User: An exposed phenylalanine among leucines marks a site on serine/threonine-protein kinase B from Cyanophyceae, the target of this nanobody.

Target, possibly a single domain: MDVNNFLQRYASGERDFDQVDLSRANLGGAILHKVNLSGANLRQANLNKAHLEDANLSNADLSTTYLTAANLEGANLQGANLHKADLDRANLRDANLTNANLSGANFRNATLPDGTVSD

Starting nanobody: QVQLVESGGGSVQAGGSLRLSCAASGQTSSIYNYGWFRQAPGKEREGVAALHVGDGSTYYADSVKGRFTVSLDNAKNTVYLQMNSLKPEDTALYYCAATDVHFRGVLLPLFWNYWGQGTQVTVSA

Predicted structure:
């Protein structure tokens, strides 16, 4: 999916983008709170500093995604693939990581779902 | 690909000490953290202690700070938990854990992807 088209649809009020292909997309700093990206392909995307509060990312492919300093507070990441994702300084307070693949991911300086900070 | 085998559990009176050992084998070069967890009957598994392999920094649950010490012998690939001043509430099945996830000071079981079978610790009043 074209990134500019995706962002314009989101800005117009659309929230349902389940299973879209946004692999390698540049979404750095994007305002995407409450977006539905369940099952989306986000491999190698740039989501650094993205605002993803309360987003639905369940079962999304986030492998090798850049999520540094992203706000994922309250996000649903159930079953998501975060293999080798970079979550340095990300905020995951109240996020649901049940059944997520976290192998190789970087959580340094992240706020974890229980509110504790990894250093 | 990583195997963990605990030993050293047993029964002890309150105020006593035990030392748990965890022999790690397999692809241990991928491990960034070792830790100890415990589960008492009817309770959820809880984090006790964690050790970061790279710099040796250690982290403890508040309930065990000052009484328990985690350490790593790199030459033997063996993680230890020294438990001093044991209390009846320390009675639990103790698990060694390891993970290739990058963090420090995380005692949430979800972040740990290799587990031992557990060793029982029983502390009598």
């Amino acid at each position: 999916m074209d990134v500019n088209n995706f962002l314009q649809r989101y800005a117009s009020g659309e929230r349902d983008f389940d299973q879209v292909d946004l692999s390698r997309a540049n979404l750095g700093g994007a305002i995407l709170h409450k977006v539905n990206l369940s099952g989306a392909n986000l491999r190698q995307a740039n989501l650094n500093k993205a605002h993803l509060e309360d987003a639905n990312l369940s079962n999304a492919d986030l492998s090798t995604t850049y999520l540094t300093a992203a706000n994922l507070e309250g996000a649903n990441l159930q079953g998501a693939n975060l293999h080798k994702a970079d979550l340095d300084r990300a905020n995951l307070r109240d996020a649901n990581l049940t059944n997520a693949n976290l192998s190789g991911a970087n959580f340094r300086n992240a706020t974890l779902p229980d509110g504790t900070v990894s250093d | 690909q990583v195997q963990l085998v605990e030993s050293g559990g047993g029964s002890v009176q309150a105020g006593g000490s035990l030392r748990l050992s965890c022999a790690a084998s397999g692809q241990t070069s991928s491990i960034y953290n070792y830790g100890w967890f415990r589960q008492a009957p009817g309770k959820e598994r809880e984090g006790v202690a964690a050790l970061h392999v790279g710099d040796g920094s250690t982290y403890y649950a508040d309930s065990v700070k000052g009484r328990f010490t985690v350490s790593l012998d790199n030459a033997k690939n063996t993680v230890y938990l020294q438990m001093n001043s044991l209390k009846p509430e320390d009675t639990a099945l103790y698990y060694c854990a390891a993970t290739d996830v990058h963090f420090r000071g995380v005692l949430l079981p979800l972040f740990w992807n290799y587990w031992g079978q557990g060793t029982q610790v029983t502390v009598s009043a």

How does it sit?

Model: Its CDR3 loop covers target F107, L97, L102 and L112, and forms backbone hydrogen bonds with target A105 and F107. Numbering is sequential along each chain, with no antibody scheme. All structures and outcomes here are computed, so experiments might tell a different story.

User: Binder F103 grazes target S118, and binder L110 rests on target L97. What do F103E and L110E do together?

Model: The mutant is a far poorer predicted binder, with no reliable docking position. A charge beside a target leucine is plausibly costly, but either substitution could be responsible.

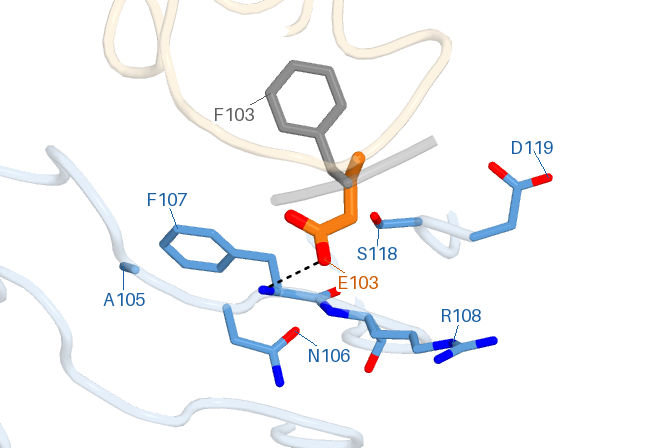
F103E near target F107, R108 and S118, with the old side chain gray, the new one orange and target residues blue. These views use one predicted model apiece and draw its polar contacts as dashes; some don't hold up in repeat predictions, and the text doesn't count them.

User: What about L107G, where the binder's leucine has no lasting target contact?

Model: It scores level with the parent sequence and is not kept. Glycine makes no contact either, and binder V106 slips off target L112. The leucine seems dispensable.

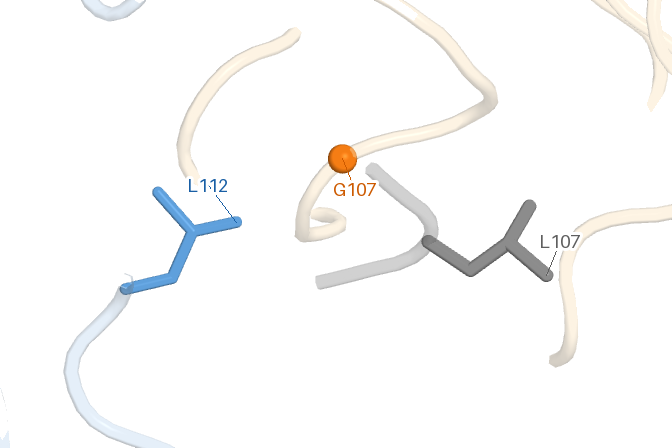
L107G with target L112.

User: Binder V101 and F111 both lie against target L102 and F107, and F111 also meets target L112 and P113. How do V101I and F111Y fare together?

Model: They score far below the parent sequence, and no dependable binding mode emerges. An added methyl and hydroxyl may crowd this hydrophobic patch, though their effects cannot be separated.

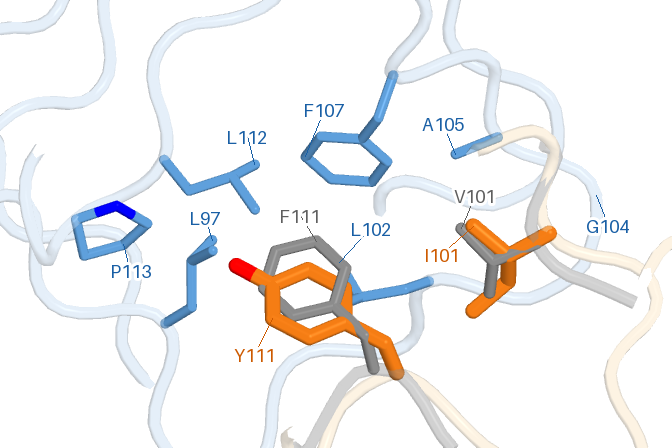
V101I and F111Y among target L102, F107, L112 and P113.

User: Binder H52, in CDR2, has no consistent contact with the target. And H52Y?

Model: This is a better predicted binder and becomes the parent sequence. Tyrosine makes no consistent contact either, but binder H102 now lies against target R108 and hydrogen-bonds to it, backbone to backbone. The benefit may be indirect, through the positioning of CDR3.

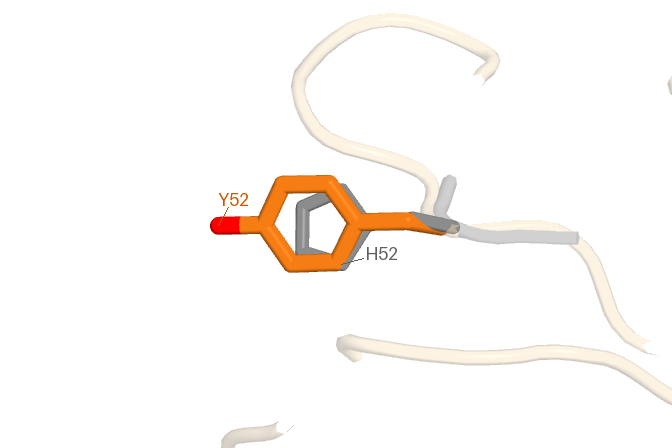
H52Y, with no target residue near enough to draw.

User: Binder N113 just brushes target S103. What happens with N113D?

Model: It scores below the parent sequence. Aspartate makes the same faint contact, so the contacts leave the drop unexplained.

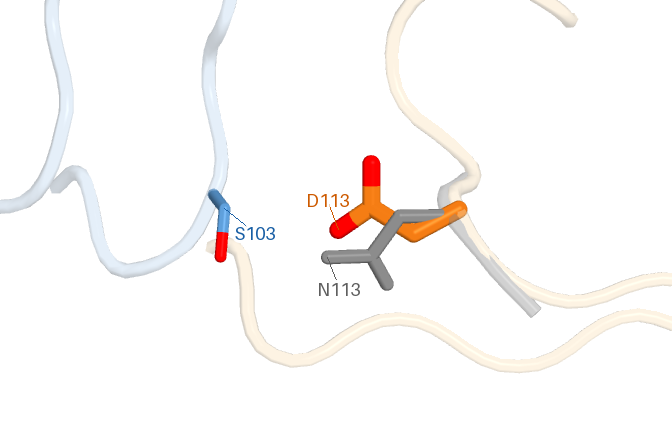
N113D beside target S103.

User: Binder H102 makes backbone bonds with target A105, F107 and R108 while leaning on N106 and R108. How does H102Y compare?

Model: It is a poorer predicted binder. Tyrosine keeps the other contacts but loses the backbone bond with target R108. Perhaps the larger ring displaces the loop without offering anything in return.

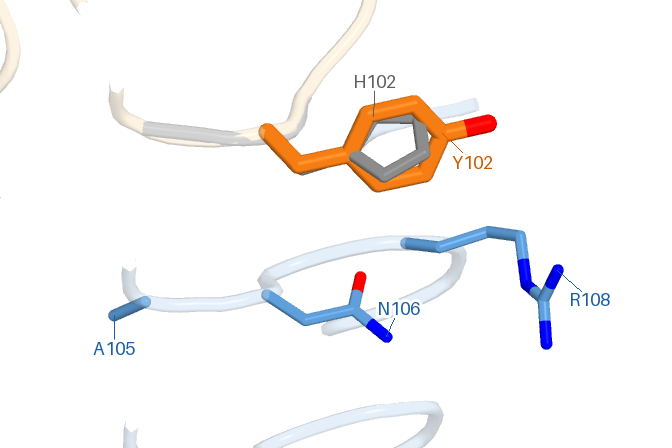
H102Y with target A105, N106 and R108.

User: What comes of F111R, where the binder's ring sits against target L102, F107 and L112?

Model: The mutant falls far below the parent sequence and has no trustworthy placement on the target. Those hydrophobic neighbors probably cannot compensate for burying a charge.

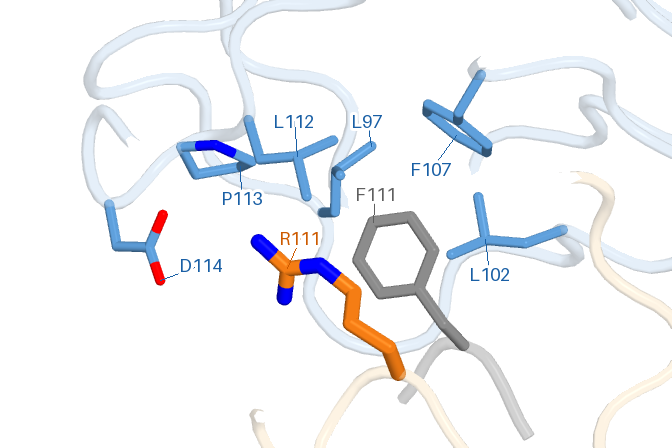
F111R among target L102, F107 and L112.

User: In this parent sequence, binder L110 touches target L97 and L102. And L110P?

Model: A poorer predicted binder results. Proline leaves target L97 and only skims L102. It likely lacks leucine's reach, and it also constrains the backbone.

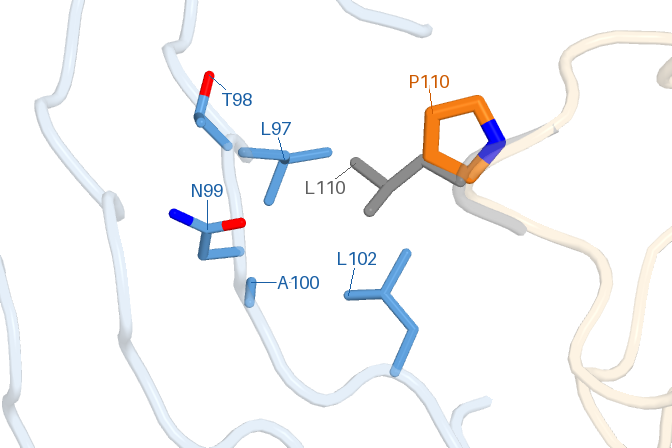
L110P near target L97 and L102.

User: Binder V106 rests against target L112. What does V106I do?

Model: It scores about the same, so valine stays. Isoleucine holds target L112 and also reaches S118, suggesting room for an extra methyl but little reward for it.

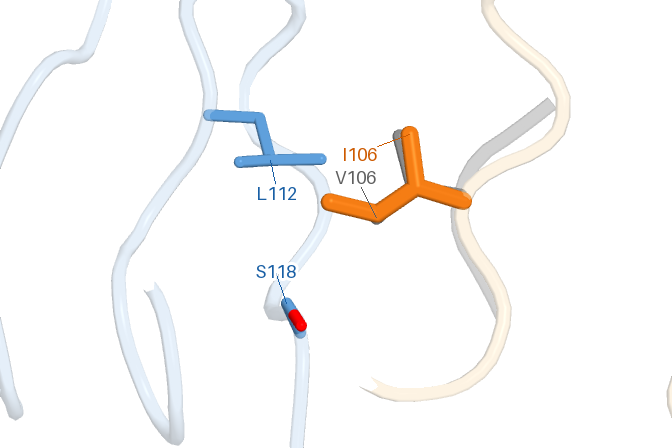
V106I with target L112 and S118.

User: Binder R104 lies against target D119, and its backbone hydrogen-bonds to target S118. How about R104G?

Model: It scores above the parent sequence and replaces it. Glycine keeps the bond to target S118 and adds a backbone-to-backbone bond with D119. Binder Y59 also bonds to target D119, while binder V106 gains contact with target S118, and binder L108 with target L112. Removing arginine may let the loop settle closer.

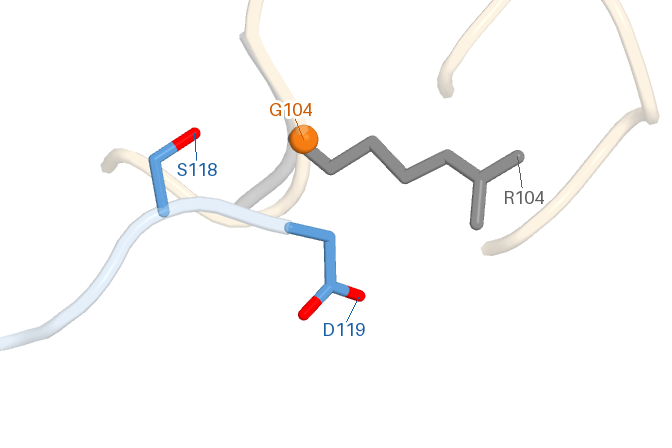
R104G beside target S118 and D119.

User: Binder F103 now lightly touches target F107, R108 and S118. What of F103L?

Model: That mutant is a poorer predicted binder. Leucine's backbone bonds to target R108, and binder Y52 meets that residue too. However, hydrogen bonds from binder Y59 to target D119 and binder H102 to target R108 vanish, as does binder F111's contact with target P113. The ring may support the loop's shape.

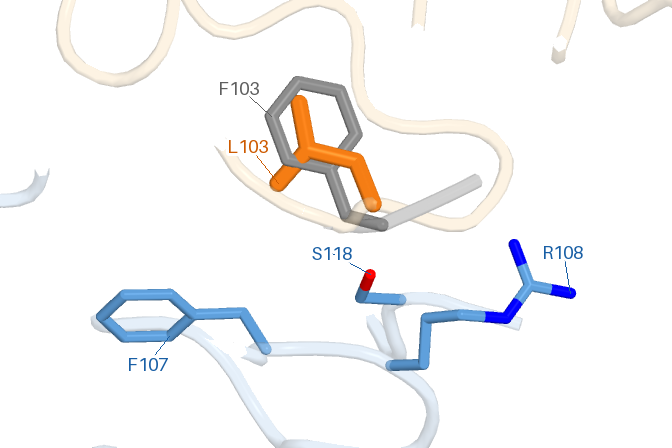
F103L near target F107, R108 and S118.

User: Binder F111 currently spans target L97, L102, F107, L112 and P113. What happens with F111I?

Model: It scores far below the parent sequence. Isoleucine retains only target L102, and binder H102 loses touch with target N106. Being hydrophobic is apparently insufficient, as a shorter side chain branched near the backbone seems unable to span the patch.

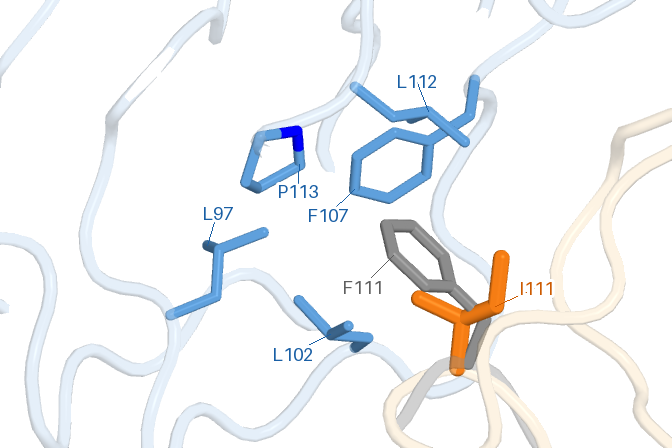
F111I among target L97, L102, F107, L112 and P113.

User: Besides its backbone bonds and its contacts with target N106 and R108, binder H102 has a further hydrogen bond to R108. And H102E?

Model: Predicted binding is essentially unchanged, and histidine stays. Like tyrosine, glutamate loses the backbone bond with target R108, but it forms a salt bridge there, which may make up the difference.

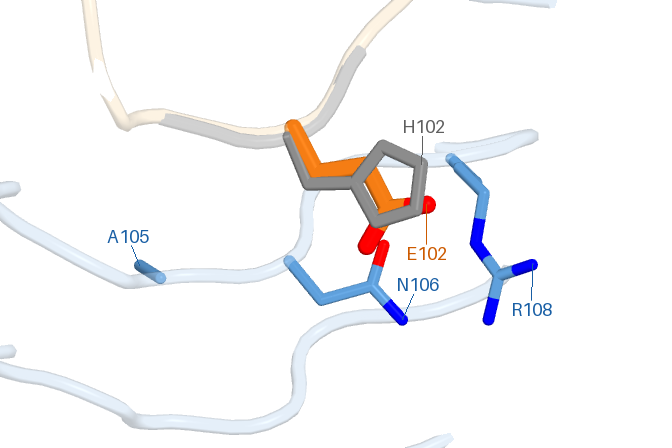
H102E with target A105, N106 and R108.

User: Binder Y59, in CDR2, touches and hydrogen-bonds to target D119. How does Y59P fare?

Model: It is a far poorer predicted binder, lacking any convincing docked position. Proline removes the hydroxyl and also a backbone hydrogen-bond donor, so it may distort the nanobody's own strand.

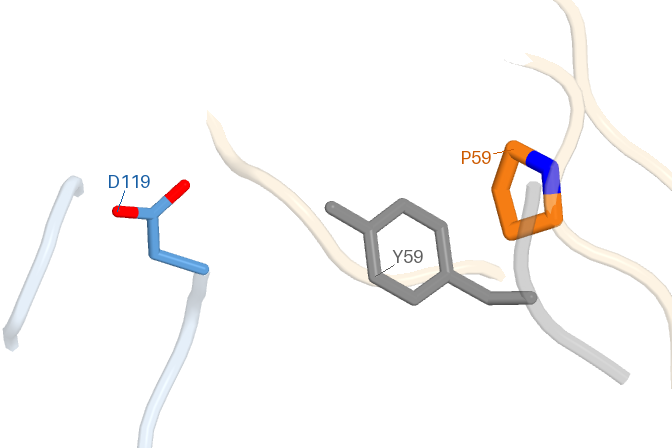
Y59P near target D119.

User: What about V106T, with the binder's valine now against target L112 and S118?

Model: The mutant scores below the parent sequence. Threonine keeps only target L112, and the bonds from binder Y59 and G104 to target D119 disappear. Since isoleucine is tolerated and threonine is valine's size, polarity is the likely problem.

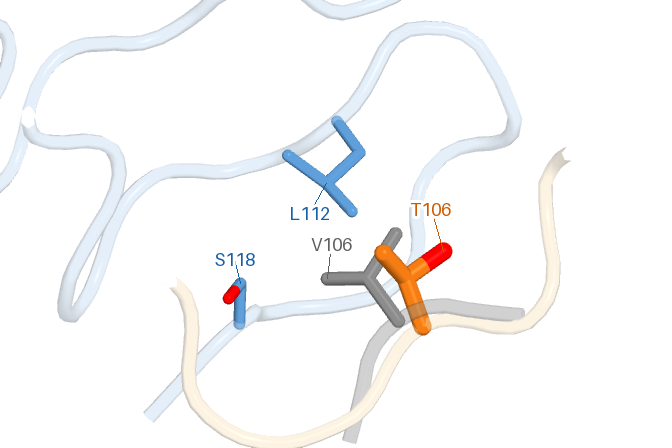
V106T with target L112 and S118.

User: Binder G104 bonds through its backbone to target S118 and D119, and binder F111 covers the target's leucines, F107 and P113. What do G104K and F111M do together?

Model: They give a better predicted binder, which becomes the parent sequence. Lysine keeps both backbone bonds and lies against target D119 and R108, despite sharing the latter's charge. Methionine holds target L102, F107 and L112, giving up L97 and P113. Hydrogen bonds from binder Y59 to target D119 and binder D100 to target G104 are lost. Flexible methionine may fit where isoleucine cannot, but neither substitution can be credited alone.

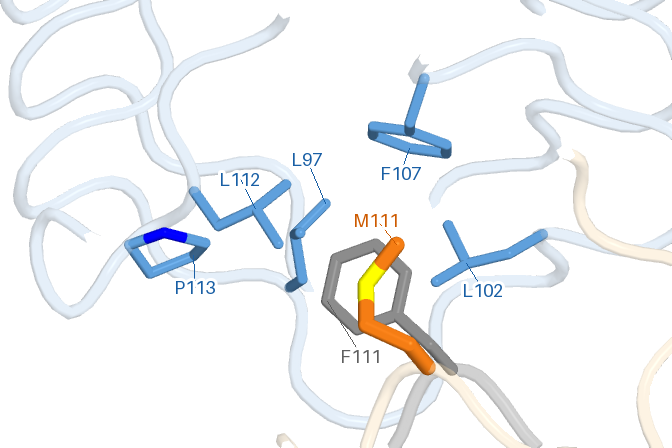
F111M among target L102, F107 and L112.

User: Binder Y52 grazes target R108, and binder L110 sits on target L97. How about Y52N with L110F?

Model: The pair scores below the parent sequence. Asparagine makes no stable contact, while phenylalanine reaches target L97, L102 and P113. Binder Y32 bonds to target R108 as binder H102 loses its packing and a hydrogen bond there, and binder D100 trades one bond to target G104 for another. This rearrangement may outweigh the added hydrophobic contact, though either substitution could cause it.

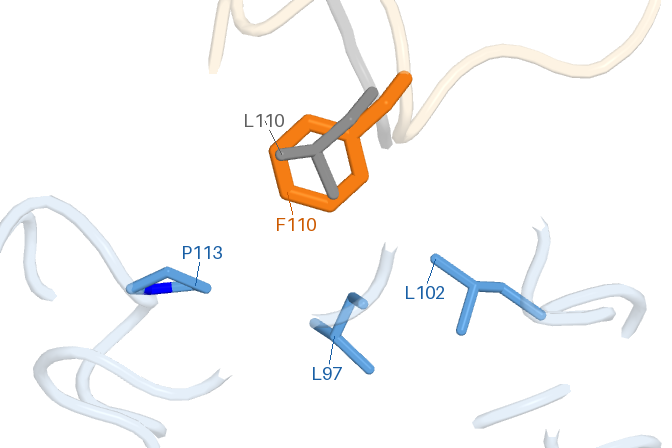
L110F with target L97, L102 and P113.

User: Which design is best overall?

Model: The one carrying H52Y, R104K (by way of glycine) and F111M. It is a far better predicted binder than the start, with a confidently modelled interface.

Final nanobody: QVQLVESGGGSVQAGGSLRLSCAASGQTSSIYNYGWFRQAPGKEREGVAALYVGDGSTYYADSVKGRFTVSLDNAKNTVYLQMNSLKPEDTALYYCAATDVHFKGVLLPLMWNYWGQGTQVTVSA

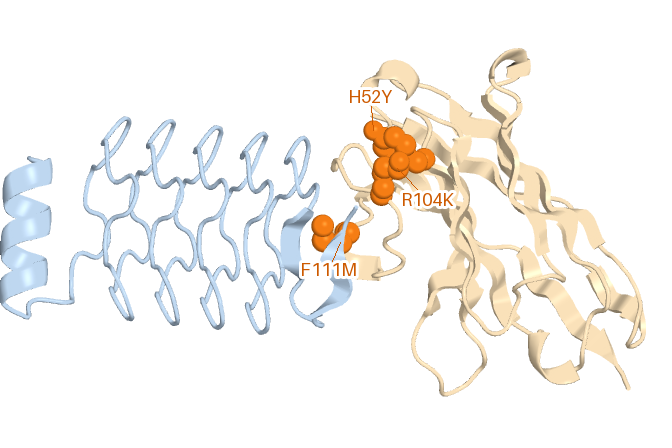
The final complex, with the target pale blue, the binder pale orange and side chains that differ from the start as orange spheres.

User: What does this target want from a binder?

Model: The predictions favor hydrophobic cover for target L102, F107 and L112, supplied by binder V101 and by methionine or phenylalanine at 111. Around these, binder L110 meets target L97, while binder L108 and valine or isoleucine at 106 meet target L112.

They also favor backbone hydrogen bonds from binder 102 to target A105, F107 and R108, and from binder 104 to target S118 and D119, with binder D100 bonding to target S103. On the binder, histidine or glutamate suits 102, glycine or lysine (the latter seen only with M111) suits 104, and Y52 and F103 appear to help indirectly.

The binder substitutions they disfavor are arginine or isoleucine at 111, proline at 59 or 110, threonine at 106, tyrosine at 102, leucine at 103 and aspartate at 113.